# A nanobody against a Pseudomonas DUF7683 protein

An aspartate in a target loop was the landmark of the site: the starting nanobody lay against it with CDR1 and CDR3 and hydrogen-bonded to its backbone. The target was a DUF7683 domain-containing protein from Pseudomonas, possibly one domain of it.

Target sequence: MKHVIEVFDRHSEERLLSVEIPNSRHKELAKLMAWHTPEDEFDGYDLSLEQVRTLEGWTGRTLRDENHIVQLVCIE

Starting nanobody (VHH): DVQLVESGGGLVQAGGSLGLSCAASGTIFNLFPVGWYRQAPGKQREMVATSNRSGRTEYADSAKGRFTISRDNAKNTVYLQMNSLKPEDTAVYYCNYQRKIQPGDSDDYWGQGTQVTVSS

Here is the predicted structure of the unmutated complex.
Amino acid sequence: MKHVIEVFDRHSEERLLSVEIPNSRHKELAKLMAWHTPEDEFDGYDLSLEQVRTLEGWTGRTLRDENHIVQLVCIE
Amino acid sequence: DVQLVESGGGLVQAGGSLGLSCAASGTIFNLFPVGWYRQAPGKQREMVATSNRSGRTEYADSAKGRFTISRDNAKNTVYLQMNSLKPEDTAVYYCNYQRKIQPGDSDDYWGQGTQVTVSS
Repeated sequence: MKHVIEVFDRHSEERLLSVEIPNSRHKELAKLMAWHTPEDEFDGYDLSLEQVRTLEGWTGRTLRDENHIVQLVCIE
Repeated sequence: DVQLVESGGGLVQAGGSLGLSCAASGTIFNLFPVGWYRQAPGKQREMVATSNRSGRTEYADSAKGRFTISRDNAKNTVYLQMNSLKPEDTAVYYCNYQRKIQPGDSDDYWGQGTQVTVSS
């Protein structure tokens, strides 16, 4: 089970970037996402700007832009 | 800003067919359920068909065997093929998209609706 940040261009809808979140961050990710059940962890999410800002700190990657859509996905 | 635009509505005789489409902008459909709902005059809006992330579909009993929902995630578009139309199918048809930010925190988006009128 892996959690991945996917970044899309808002206008072209092309995927620009895919960044894995290290498993060492799982507890912090669960807190950021307000997960309470295992089922919550398998869903996909459109991330808020506040969530994205935190993820930029964890990954060292620029994710936020006015022309980006940023999603969190679970892949197995 | 998420926007949904329905099209394909119109006037059709009983027994006929119509194809509806719903194009989305400002979002990527691929993670979230989408659906079609309808509202006839004086009635509550009701579910017609839904499709989840994995392509699992559900239909109202009134639609089963006659209507088919499909989605094209590459085009951010959902479709409703309506066959064997009856006057009872006359309604405004709405596209629905439920975006999730975190558990318990979802935004519902609706299009403006497209009128379907089935004459007897």

All structures and effects on binding were computed, and none was measured. Residues are numbered sequentially along each chain, not by an antibody scheme.

## CDR1 and the target's strands

In the N30I mutant, the binder's predicted hold on the target was far weaker than at the start. Binder N30, in CDR1, had only grazed target F8 and Q71, yet with isoleucine there the nanobody could not be placed with confidence. Such faint contacts did not explain so large a loss.

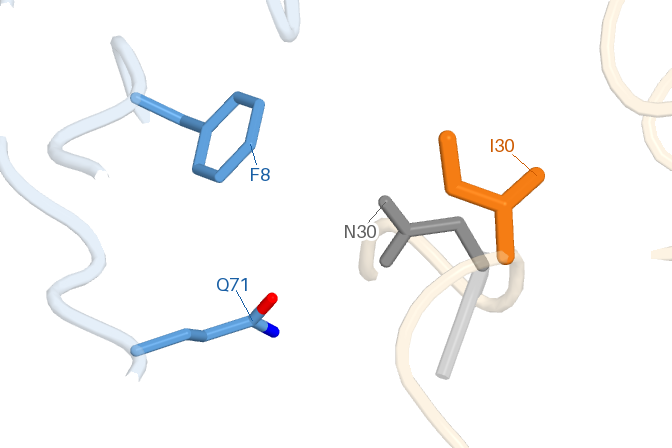
N30I beside target F8 and Q71, with the old side chain in gray, the new one in orange and target residues in blue. These views use one predicted model apiece and draw its polar contacts as dashes; only those that persist from model to model count as bonds in the text.

The starting binder was next altered by I28F, and its modelled grip was loosened. Binder I28 had nestled against target F8, E13, I69 and Q71, with a backbone hydrogen bond to Q71. The mutant had no reliable pose. Phenylalanine is also hydrophobic, so the likely difficulty was shape, with a broad ring replacing a compact, branched side chain.

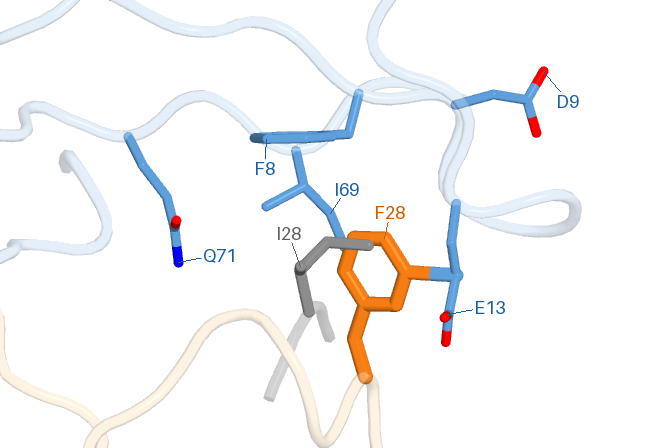
I28F among target F8, D9, E13, I69 and Q71.

## CDR3 and the target's loops

When the binder took on R99I, the result was a large predicted loss of binding. Binder R99, in CDR3, had rested on the landmark aspartate, target D46, whereas the mutant found no convincing position. Isoleucine probably suited this acidic spot poorly, having neither the reach nor the positive charge of arginine.

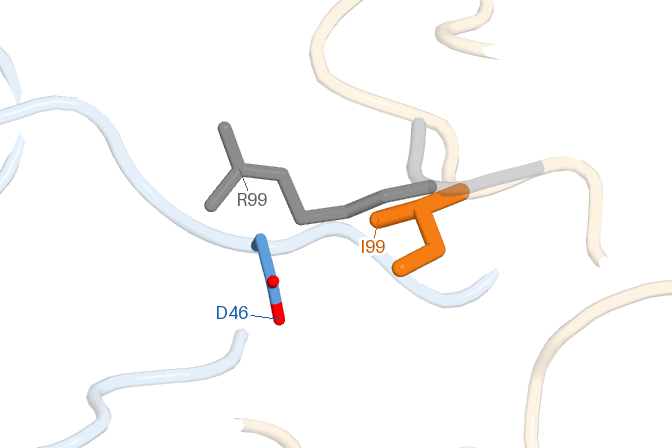
R99I next to target D46.

As for N30S/P103F, the binder ended up binding far worse in the prediction. Binder N30 had lightly brushed the target's strands, while P103 in CDR3 had fitted against target A34, W35, D40 and Y45. No dependable pose remained. Phenylalanine may have been too bulky for the proline's niche, but its effect could not be separated from the serine's.

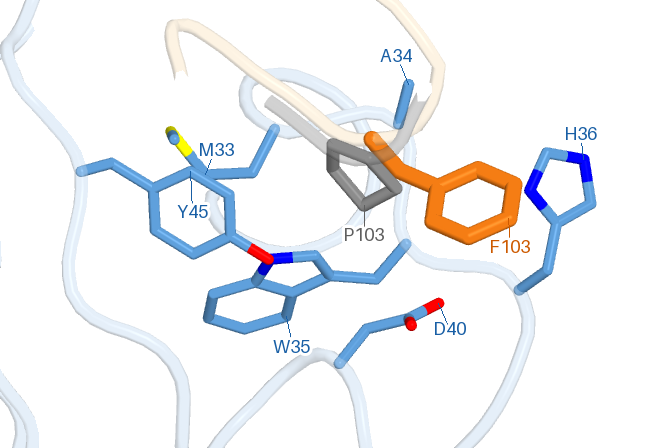
P103F with target M33, A34, W35, H36, D40 and Y45.

Bearing Q102L/P103N, the binder was expected to bind much less strongly. Binder Q102 had hydrogen-bonded to target Q51, which a leucine side chain cannot do, and asparagine replaced the rigid proline ring near target W35 and Y45 with a polar amide. Either edit could have unsettled CDR3, and the pose was too uncertain to show new contacts. The starting design remained the running best.

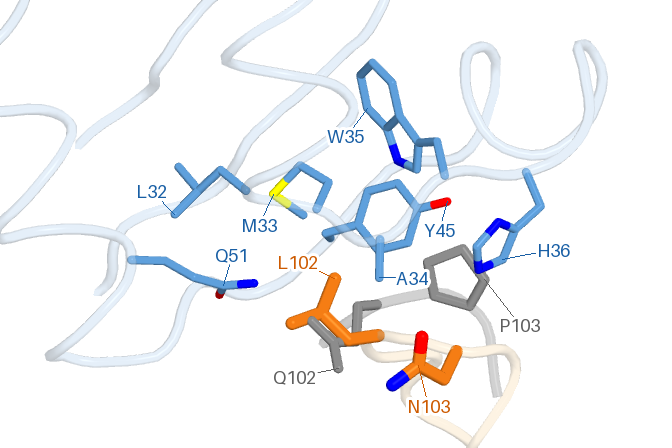
Q102L/P103N laid onto the earlier design's pose, near target M33, A34, W35, Y45 and Q51.

## CDR1 near target V73, CDR3 near target H36

So, L31Y/P33T versus the running best: the mutant was predicted to bind tighter. In CDR1, L31 had touched target G44, Q71 and V73, and of these Y31 kept only V73. Binder position 33 made no lasting contact as either proline or threonine.

Elsewhere, binder F32 gained contact with target Q71, and binder R53 with target F42. Target Q51 exchanged its hydrogen bond with binder Q102 for one with the backbone of binder I101. The benefit may have come from this resettling of the loops, though neither edit was tested alone. Both were carried forward.

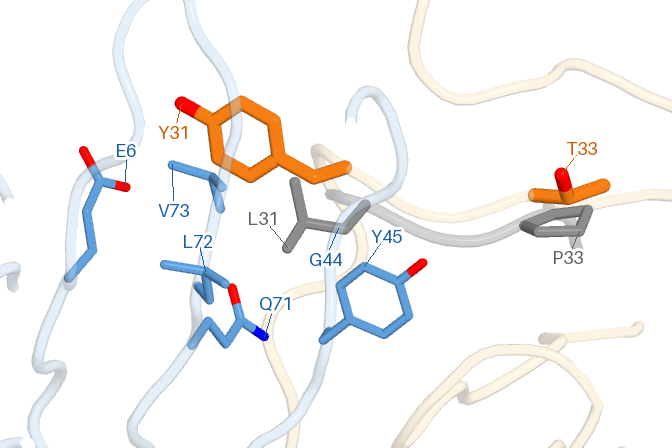
L31Y/P33T with target E6, G44, Y45, Q71, L72 and V73.

In the G104D mutant, the binder's computed hold was stronger. Binder G104, in CDR3, had no steady partner, and the aspartate only just reached target H36. Binder T27 and Y97, however, gained hydrogen bonds to target D46, and binder Q102 gained one to the backbone of target L32, while binder R53 stopped leaning on target D43. Replacing a flexible glycine may have steadied the loop, and a carboxylate is a reasonable neighbour for histidine. G104D joined the running best.

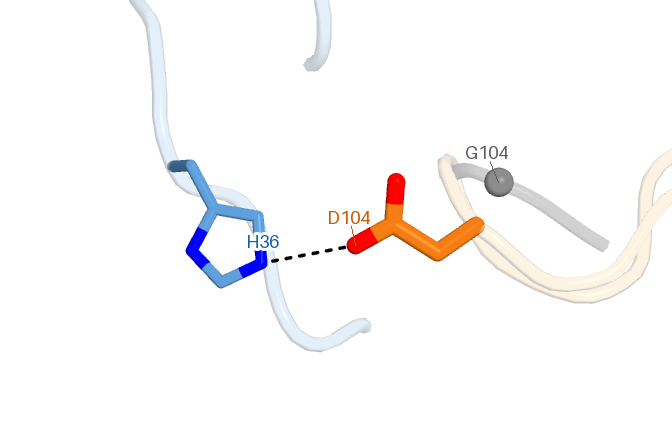
G104D beside target H36.

## The CDRs around target Q71 and F42

The binder was altered by Y31R/I101K, which loosened its predicted grip. Where binder Y31 had touched target V73, arginine also reached F8 and Q71 and hydrogen-bonded to the latter. Binder K101 lacked the isoleucine's backbone bond to target Q51 and merely skimmed the surface. Target D46 also lost its bond to binder T27, and target Q71 its contacts with binder I28 and F32. The arginine's gains apparently did not cover these losses, and neither edit was kept.

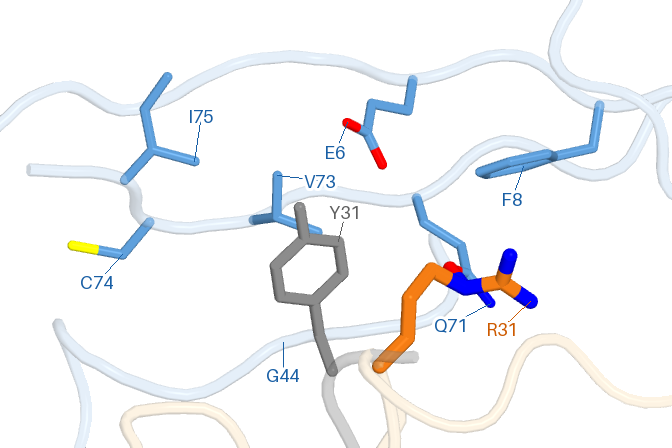
Y31R with target residues including E6, F8, Q71 and V73.

Taking on F29N/R56Y brought a large loss of modelled binding. Neither F29 in CDR1 nor R56 in CDR2 had been in steady contact with the target. In the mutant, N29 hydrogen-bonded to target Q71, Y56 grazed target E39, and the pose shifted. Binder Y31 and T33 picked up contacts, but binder I28 left target F8 and E13, and binder T27 lost target D46. The new contacts seemed to come at the expense of the established CDR1 fit.

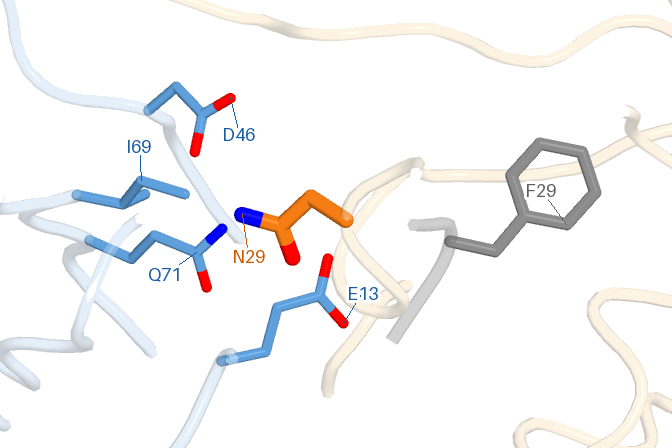
F29N with target E13, D46, I69 and Q71, the old binder laid onto the new pose.

As for R53D/P103D, the binder came out far worse in predicted binding. Binder R53, in CDR2, had lain against target F42 and hydrogen-bonded to the backbones of F42 and C74, while binder P103 had sat against target D40 and its neighbours. The mutant could not be positioned reliably. Both edits brought negative charge toward an acidic surface, so repulsion was plausible, and aspartate could not replace arginine as a hydrogen-bond donor.

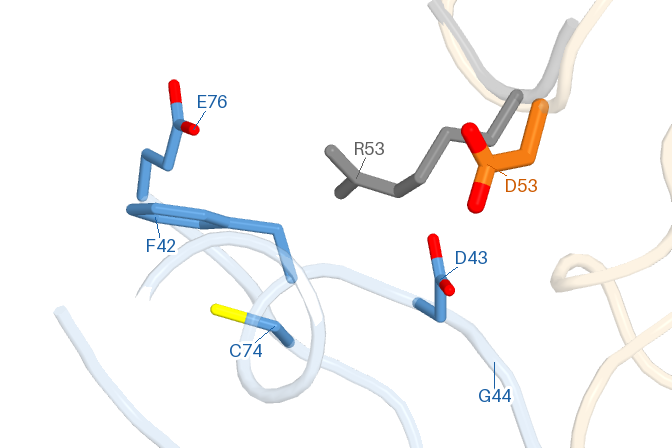
R53D laid onto the earlier design's pose, with target F42, D43, G44, C74 and E76.

## The patch at target F8 and the CDR3 contacts

Bearing I28L/K100Q, the binder was computed to bind much less strongly. Binder I28 had rested on target F8 and E13, whereas leucine scarcely reached E13. Binder Q100 kept the lysine's contact with target Y45 and its backbone pairing with D46, and added a bond to the G44 backbone, but the salt bridge to target D43 became a hydrogen bond. Binder R53 and N76 also lost contacts. Poorer packing, lost charge pairing or both could have been responsible.

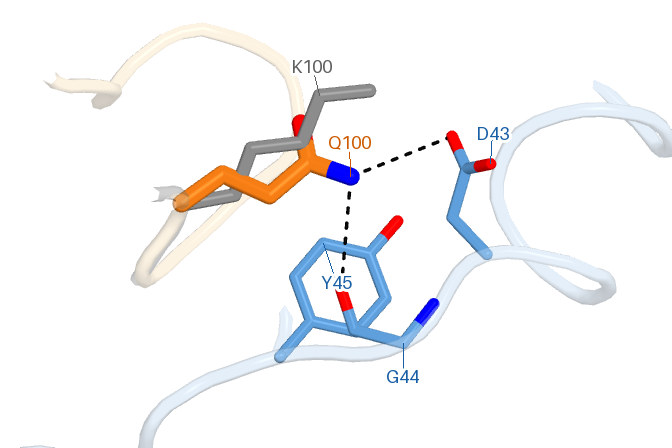
K100Q against target D43, G44 and Y45.

Set against the running best, I28L/Q102R was predicted to bind far more weakly. Binder L28 lay against target I69 instead of F8 and E13. Binder R102 touched target M33 and A34 but lacked the glutamine's bond to the backbone of target L32. Although binder Y31 gained contacts on the strands, binder F32 came away from target G44 and Y45, and binder T27 from target D46. Both I28L mutants had thus fared badly, suggesting that isoleucine's branching mattered, although that edit was never isolated.

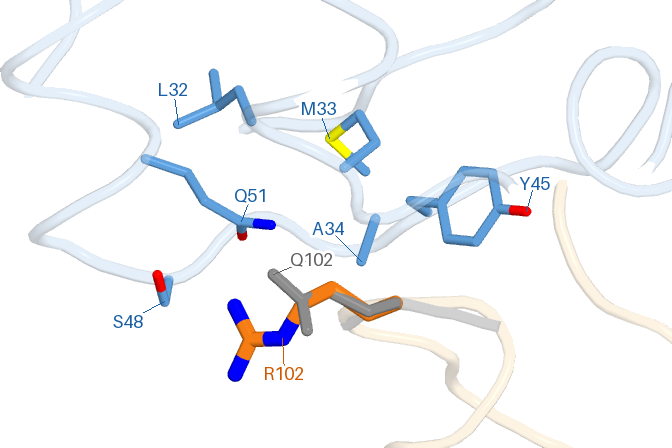
Q102R with target L32, M33, A34, Y45, S48 and Q51.

## The margins of CDR2 and CDR1

In the R56Y mutant, the binder's predicted hold was essentially unchanged. Neither side chain made steady contact with the target, which probably explained the tolerance at this CDR2 position. The running best kept its arginine.

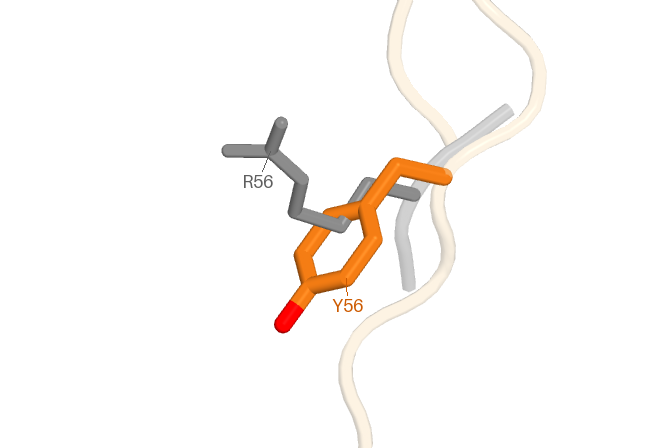
R56Y, with no target residue close enough to draw.

The binder was altered by N30I again, now alongside L31Y, P33T and G104D, and its modelled grip stayed about as it was. Neither asparagine nor isoleucine engaged the target steadily here. The same edit had been very costly in the starting design, so its effect evidently depended on the surrounding sequence. It was not carried forward.

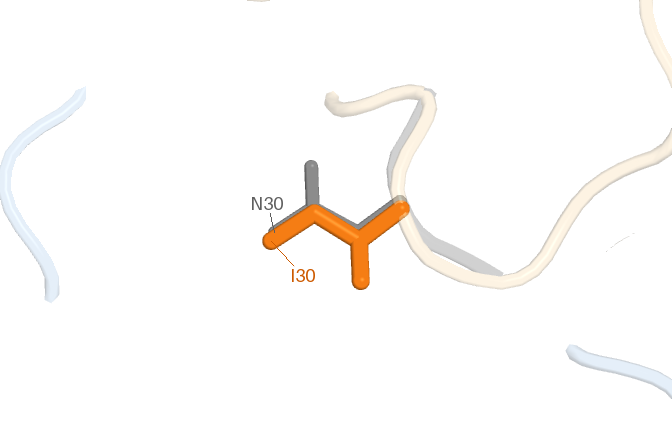
N30I, with no target residue near enough to be shown.

When the binder took on F29N alone, the result was a loss of predicted binding. Neither residue held a steady target contact, yet target D46 lost its bond to binder T27, target Q71 its bond to the backbone of binder I28, and target G44 its contact with binder F32. Binder Y31 and T33 gained contacts, as they had in F29N/R56Y. The phenylalanine may have supported the shape of CDR1, and it was retained. Its removal probably explained part of that double mutant's larger loss.

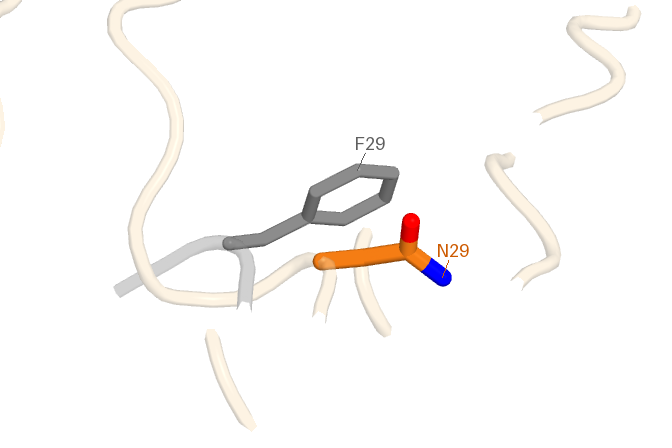
F29N, with no target residue within drawing distance.

## Around target G44 and W35

As for F32L/P103A, the binder ended up binding better in the prediction. Binder F32 had spread across target G44, Y45, D46 and Q71, while leucine touched only G44. Binder A103 kept the proline's contacts with target W35 and D40 and formed a backbone-to-backbone hydrogen bond with target M33. Alanine has the backbone NH that proline lacks, and it may have fitted where the larger phenylalanine, asparagine and aspartate did not. Every edit at 103 had a companion, however, so this remained an inference.

Binder T27, I28 and R53 gained contacts with target Q71, I69 and C74, respectively. Binder R99 lost its salt bridge to target D46, and binder Q102 its bond to target L32. Both edits were kept.

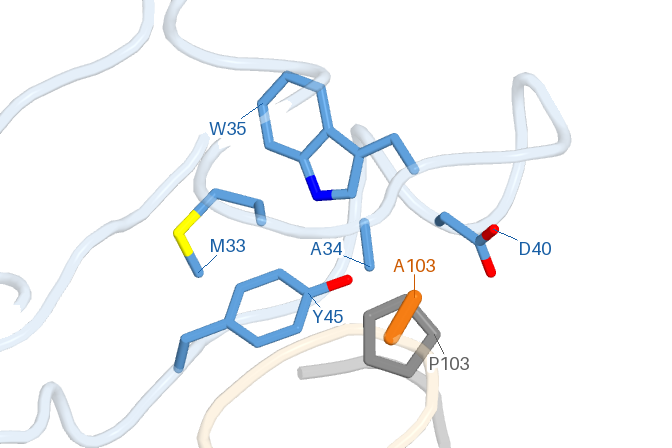
P103A with target M33, A34, W35, D40 and Y45.

## The whole interface

The best design overall carried L31Y/F32L/P33T/P103A/G104D. It was predicted to bind far better than the start, with moderate confidence in the modelled interface.

Final sequence: DVQLVESGGGLVQAGGSLGLSCAASGTIFNYLTVGWYRQAPGKQREMVATSNRSGRTEYADSAKGRFTISRDNAKNTVYLQMNSLKPEDTAVYYCNYQRKIQADDSDDYWGQGTQVTVSS

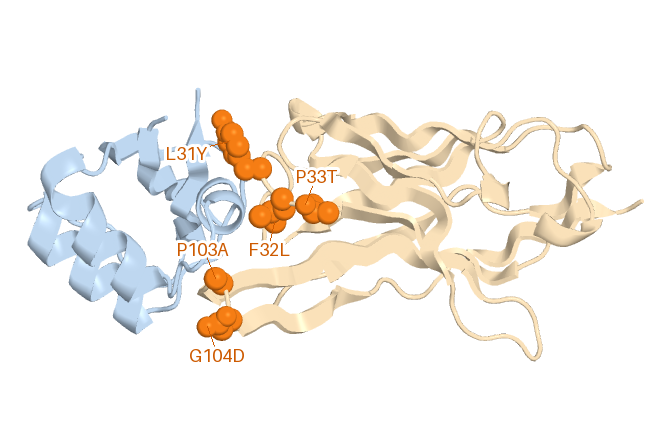
The final complex, with the target in pale blue, the binder in pale orange and side chains that differ from the start as orange spheres.

Along the target's acidic loop, the predictions favored positive charges and hydrogen-bond donors. Binder K100 formed a salt bridge with target D43 and paired with the backbone of D46, which binder T27, Y97 and R99 surrounded. Binder R53 bonded to the backbones of target F42 and C74.

In CDR1, they favored a branched isoleucine at 28 against target F8, E13 and I69, with phenylalanine beside it at 29. Tyrosine at 31 on target V73 and I75, leucine at 32 on target G44 and threonine at 33 were favored as members of paired edits. In CDR3, the preferred arrangement had the I101 backbone bonded to target Q51, a small alanine at 103 against target W35, and aspartate at 104 hydrogen-bonded to target H36.

The predictions argued against phenylalanine at binder position 28, asparagine at 29 and isoleucine at 99. On the weaker evidence of paired edits, they also disfavored leucine at 28, removing the positive charge at 53 or 100, replacing Q102 with leucine or arginine, and bulky or polar side chains at 103. Extra positive charge was no general remedy, since the mutants that added it at 31, 101 or 102 were predicted to bind worse. The favored designs kept the existing basic residues facing the acidic loop and kept binder I28 seated on the strands.